A surface that mixes exposed nonpolar side chains with charged ones poses a chemical problem: a binder must cover the former without stripping water from the latter and leaving them unpaired. The site studied here, on a TusA family sulfurtransferase from Sporomusaceae, was of this kind, and the starting design was a minibinder of 75 residues.

Target sequence, possibly a single domain of the protein: MKRLDMRGLSCPIPLMKTKEAMDAGAVELEVVVDEPAAWENISKLAISQGWQWVCSAGEGEWTLTLRKNA

Starting binder: GLNFDGEEVTAEEFAEAIKEYTDDPEKRAEADEVAREAEDQRFSGDGVAAFIEHYADNPEKLVELFAEMVEIMRQ

Structure prediction before any mutation:
Amino acid sequence: MKRLDMRGLSCPIPLMKTKEAMDAGAVELEVVVDEPAAWENISKLAISQGWQWVCSAGEGEWTLTLRKNA
Amino acid sequence: GLNFDGEEVTAEEFAEAIKEYTDDPEKRAEADEVAREAEDQRFSGDGVAAFIEHYADNPEKLVELFAEMVEIMRQ
């Protein structure tokens, strides 16, 4: 699993970096962000790419686990 | 480098910044069209600057990715 710690990064960078990891062939990603729009947009990306996703919220932080469908 | 007053950047401001990196009239028109499709989407000034600087050497990709990100954000 590849982990992307993107706390402190602002829109649209977390979306961009997640897309780049998918395009580079990752099949499972753990992504951490601290901006609400970032996790929302990454979930939309996952949906558009047919990936499974779950999101777990913490205090001001969100962790998404993304898995590419077989 | 790029500098944005205020913390938030509109899609129109994003497109204007992108257009500084290409003289191709078709790419400039495409950036403007993407901005119109983005409606009320907001971006961070720091994020916009980082995005453009990351792709500054590839303006065709810059416009392409701008369009893709706006498409995703609109869903």

On the target, a loop carrying S10, C11 and P12 led into a helical surface bearing I13, L15, M16, K19 and E20, with K44 and L45 nearby. The binder met the loop with its first helix and second strand, while its third and fourth helices lay mainly against the helical surface. Each round tested a replacement against the reference, the best design up to that point. All structures and changes in binding were computed from predicted interfaces, and none was measured.

## Round 1: F51W

The F51W variant was predicted to bind the target less strongly than the reference. F51, in the binder's third helix, had rested against target M16, whereas the tryptophan variant could not be placed reliably. The larger ring may not have fitted, and phenylalanine was retained.

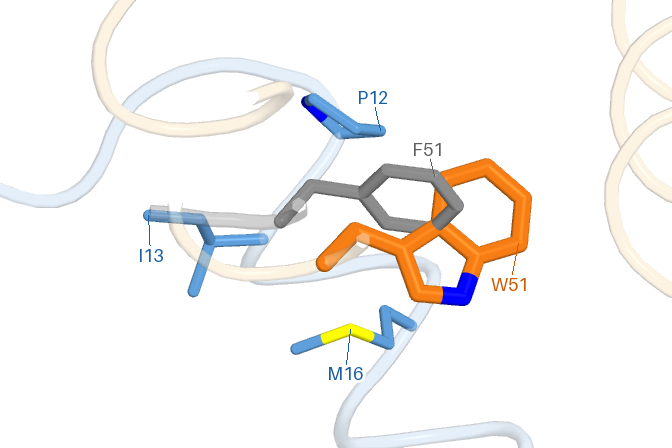
F51W beside target P12, I13 and M16, with the old side chain in gray, the new one in orange and target residues in blue. Dashes in these pictures mark polar contacts in a single prediction; the text follows the consensus of the predictions, so the two can differ.

## Round 2: M69L

With M69L, binding was expected to be far better. Leucine, in the fourth helix, touched target P12, L15 and M16 just as methionine had, while binder L65 gained packing against target M16 and binder E68 against target K19. The shorter, less flexible hydrophobic side chain probably let the helix seat more closely. This variant became the reference.

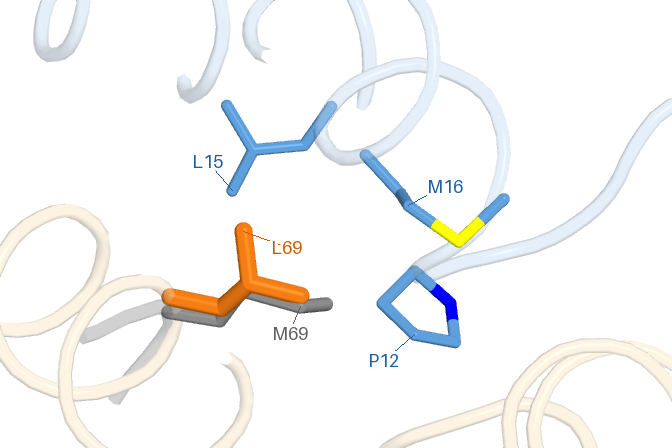
M69L with target P12, L15 and M16.

## Round 3: E68Q

The prediction for E68Q was essentially no change in binding. Glutamine, in the fourth helix, still lay against target K19 but exchanged the salt bridge for a hydrogen bond. A neutral partner apparently served this lysine about as well as a charged one. The replacement was not carried forward.

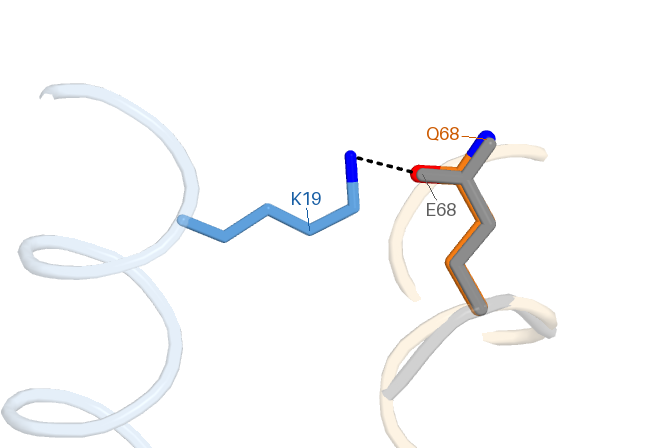
E68Q with target K19.

## Round 4: S44T

When the binder took on S44T, its modelled engagement with the target was impaired. In the second strand, threonine preserved both the packing against target S10 and the main-chain hydrogen bond with target C11, and it added a hydrogen bond to the C11 backbone. These contacts did not explain the loss, and serine stayed.

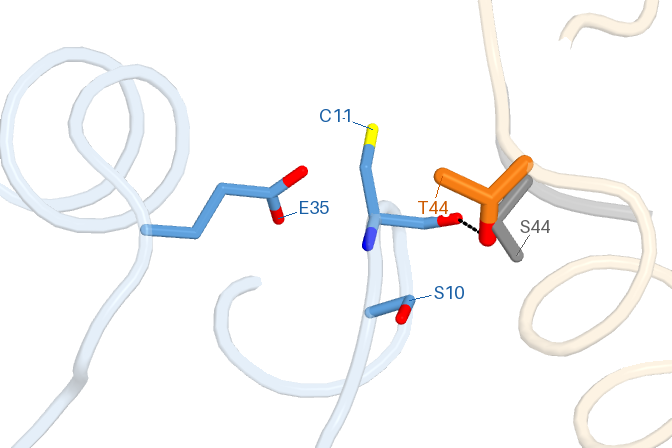
S44T with target S10, C11 and E35.

## Round 5: Y55F

Following Y55F, the target was predicted to be bound about as well as by the reference. The ring, in the third helix, remained against target M16, but removing the hydroxyl removed a hydrogen bond to target E20. That bond seemed to add little, perhaps because water could replace it. Tyrosine was kept.

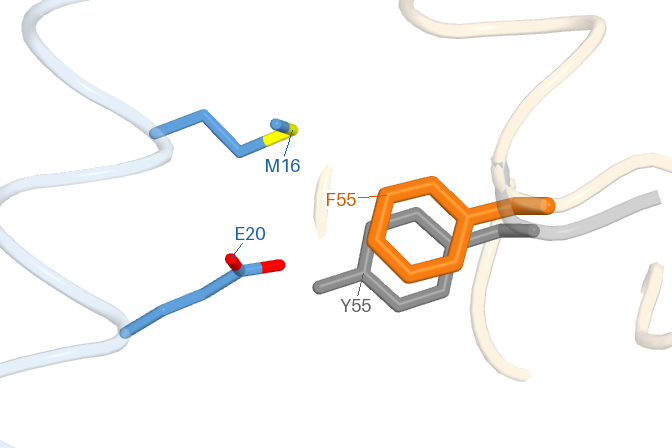
Y55F with target M16 and E20.

## Round 6: F43M

After F43M, computed binding was greatly reduced. Phenylalanine in the second strand had covered target C11 and P12, whereas methionine only grazed C11. Binder F14 also lost contact with target P12, and binder L65 with target M16, suggesting that the rigid ring helped position other parts of the interface. The reference stood.

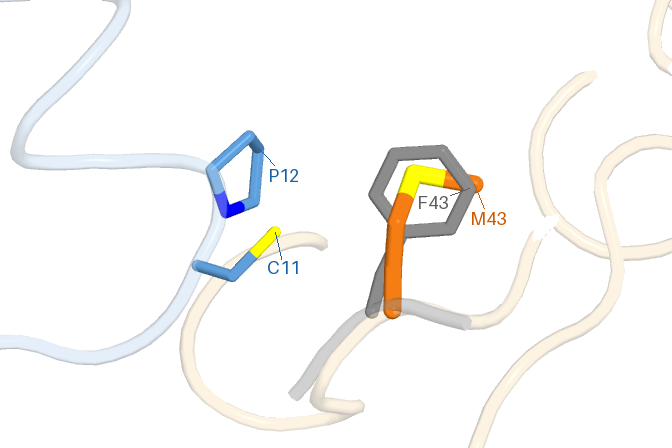
F43M with target C11 and P12.

## Round 7: M73I

The M73I variant appeared in the model to bind far less strongly than the reference. Isoleucine retained the contact with target L15 and the backbone hydrogen bond to target K44, although binder E68 no longer packed against target K19. Branching near the backbone may have shifted the fourth helix, but the contacts hardly accounted for so large a loss. Methionine remained.

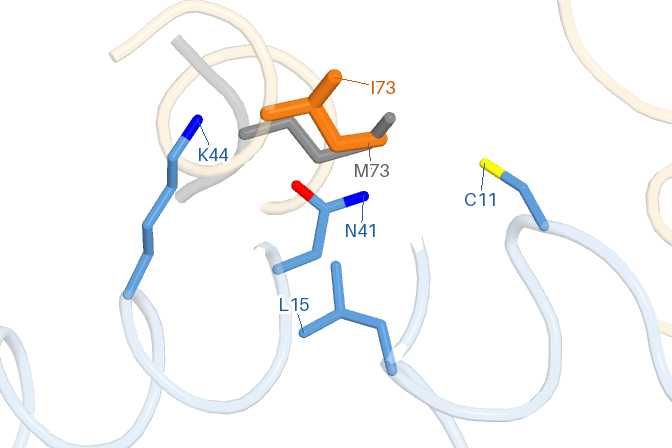
M73I with target C11, L15, N41 and K44.

## Round 8: E16A

Once E16A was made, binding was expected to be poorer. Neither glutamate nor alanine at this position in the binder's first helix made a persistent contact with the target, so the interface offered no direct explanation. An effect on the binder's own fold or charge was possible, and the replacement was dropped.

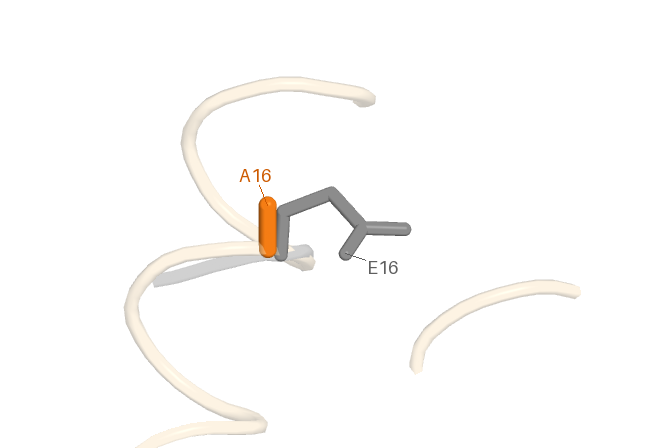
E16A, with no target residue near enough to be drawn.

## Round 9: L69Q

For L69Q, the prediction was a large loss of binding. Leucine had sat among target P12, L15 and M16, and with glutamine no dependable arrangement of the complex emerged. Burying an amide among side chains unable to satisfy its hydrogen bonds was probably costly. Leucine was retained.

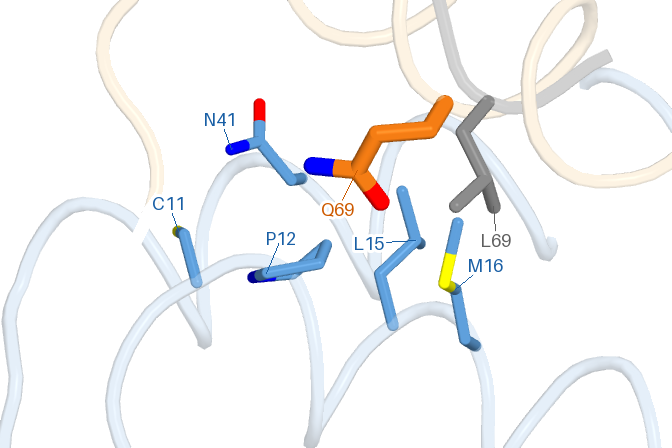
L69Q with target C11, P12, L15, M16 and N41.

## Round 10: F14H

With F14H in the binder, predicted engagement was severely impaired. Phenylalanine had reached from the first helix to target P12, but histidine held no lasting contact. Binder F43 also lost target P12, and binder S44 lost both its packing against target S10 and its backbone bond to C11. The smaller, more polar ring seemed to loosen the whole grip on the loop, and it was not adopted.

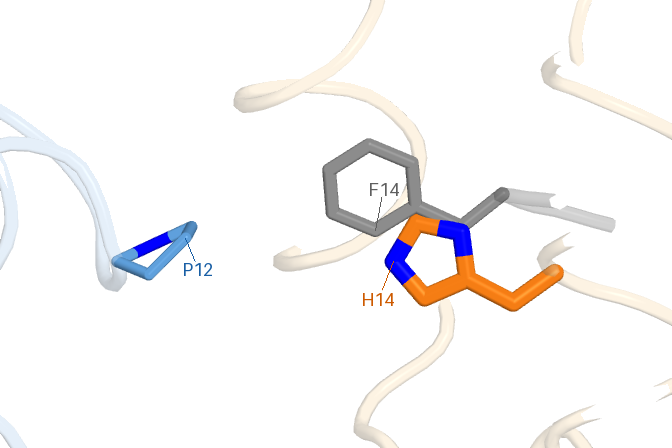
F14H with target P12.

## Round 11: L65M

Following L65M, the target was expected to be bound far better than by the reference. Leucine in the fourth helix had touched target M16, whereas methionine lay against target K19. Binder H54 gained packing against target E20, while binder E68 lost its packing against K19 and came near the like-charged target D23. The longer, flexible side chain may have suited the lysine's hydrocarbon stem well enough to outweigh that repulsion. The design carrying M69L+L65M became the reference.

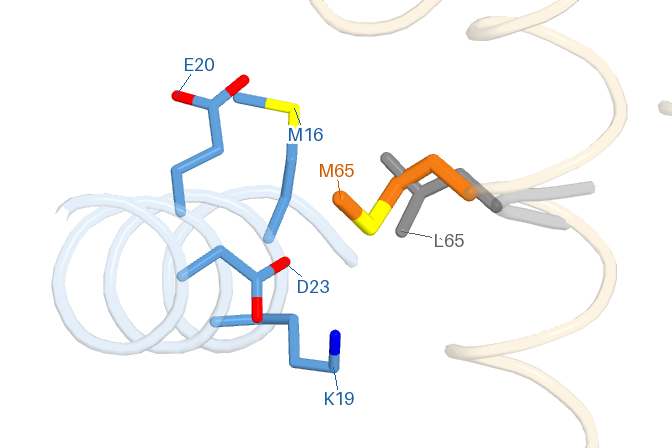
L65M with target M16, K19, E20 and D23.

## Round 12: H54D

After H54D, modelled binding was reduced. Histidine in the third helix had contacted target M16 and E20 and hydrogen-bonded to the latter; aspartate instead formed a salt bridge with target K17. The new ion pair apparently did not repay the lost contacts, and a negative charge near E20 may have added a penalty. Histidine stayed.

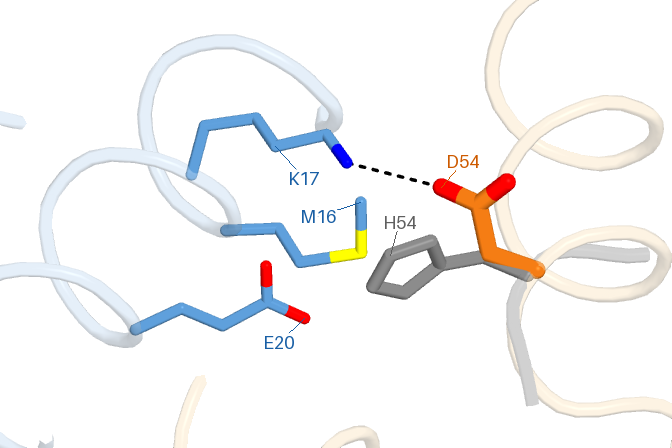
H54D with target M16, K17 and E20.

## Round 13: I72Y

The I72Y variant was computed to bind less strongly than the reference. Isoleucine in the fourth helix had nestled against target L15, K44 and L45. Tyrosine kept L45 but traded the others for target K19 and S48 and a hydrogen bond to target Q49. The compact aliphatic side chain presumably fitted this spot better, and it was kept.

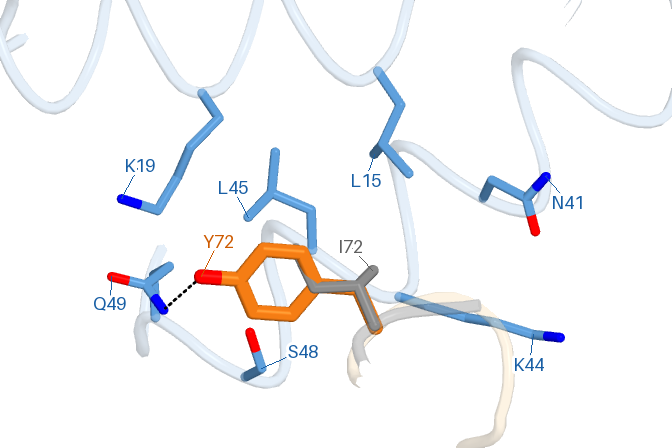
I72Y with target L15, K19, N41, K44, L45, S48 and Q49.

## Round 14: Y55F

When Y55F was made again, now alongside M65, predicted binding was comparable to that of the reference. The ring again held target M16 and gave up the hydrogen bond to target E20, while binder M65 gained contact with M16. The hydroxyl thus seemed dispensable in both backgrounds, though the reference was left unchanged.

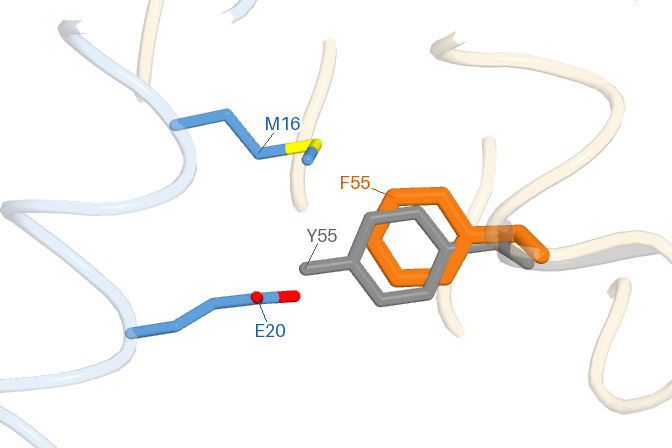
Y55F with target M16 and E20.

## Round 15: S44W

When the binder acquired S44W, its expected engagement was greatly weakened. Tryptophan lay against target P12, abandoning serine's contact with target S10 and backbone bond with C11. Binder G47 took over the bond to C11, and binder F14 and L69 both lost P12. The bulky ring probably displaced the binder along the loop, and serine was retained.

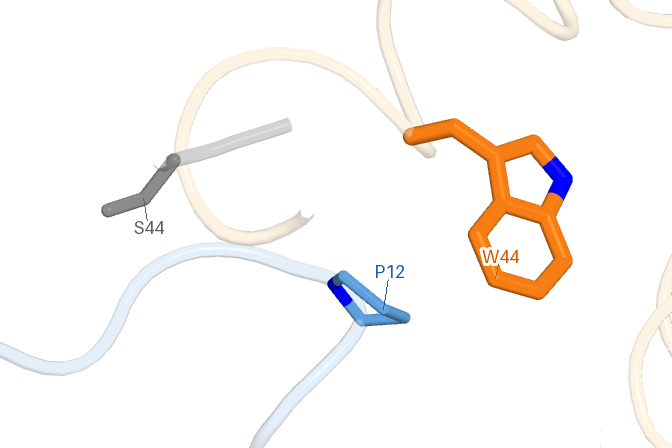
S44W with target P12, the old binder being laid onto the new pose.

## Round 16: L69K

Following L69K, the target was predicted to be bound far worse than by the reference. Where leucine had met target P12, L15 and M16, lysine left the binder without a trustworthy placement. As with glutamine, the likely cause was a water-seeking group in a nonpolar patch, here with a full charge. The replacement was discarded.

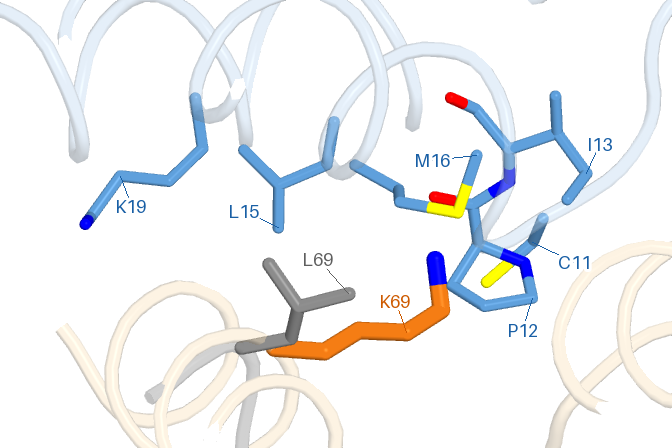
L69K laid onto the earlier design's pose, with target C11, P12, I13, L15, M16 and K19.

## The resulting design

The best design carried M69L+L65M. It was predicted to bind far better than the starting design, and its interface was modelled with confidence.

Final binder: GLNFDGEEVTAEEFAEAIKEYTDDPEKRAEADEVAREAEDQRFSGDGVAAFIEHYADNPEKLVEMFAELVEIMRQ

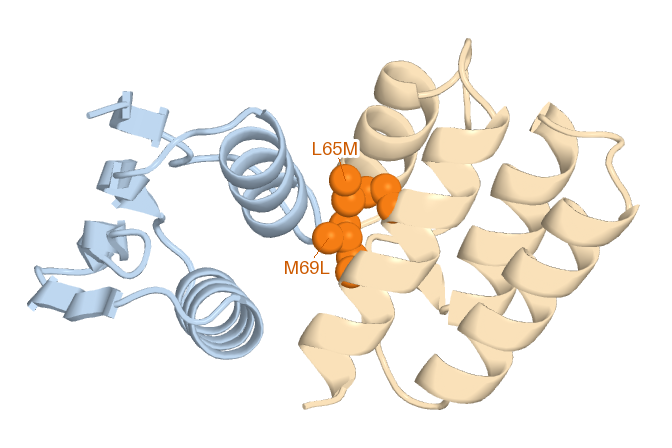
The whole final complex, with the target in pale blue, the binder in pale orange and the side chains changed by M69L+L65M as orange spheres.

The predictions favored close nonpolar coverage of target P12, L15 and M16. At binder position 69, leucine surpassed methionine, whereas at position 65, beside target K19, the order was reversed. Binder F51, I72 and M73 each outperformed the alternative tried, suggesting that shape mattered as well as hydrophobicity. At the target loop, the preferred binder residues were phenylalanine at 14 and 43 and a small serine at 44, its backbone paired with target C11. Along the charged edge, histidine was favored at binder position 54, while 55 accepted tyrosine or phenylalanine and 68 accepted glutamate or glutamine.

The predictions weighed most heavily against polar or charged side chains at binder position 69, loss of the phenyl ring at 14 or 43, bulk at 44 and isoleucine at 73. They also disfavored giving up established packing for a new hydrogen bond or salt bridge.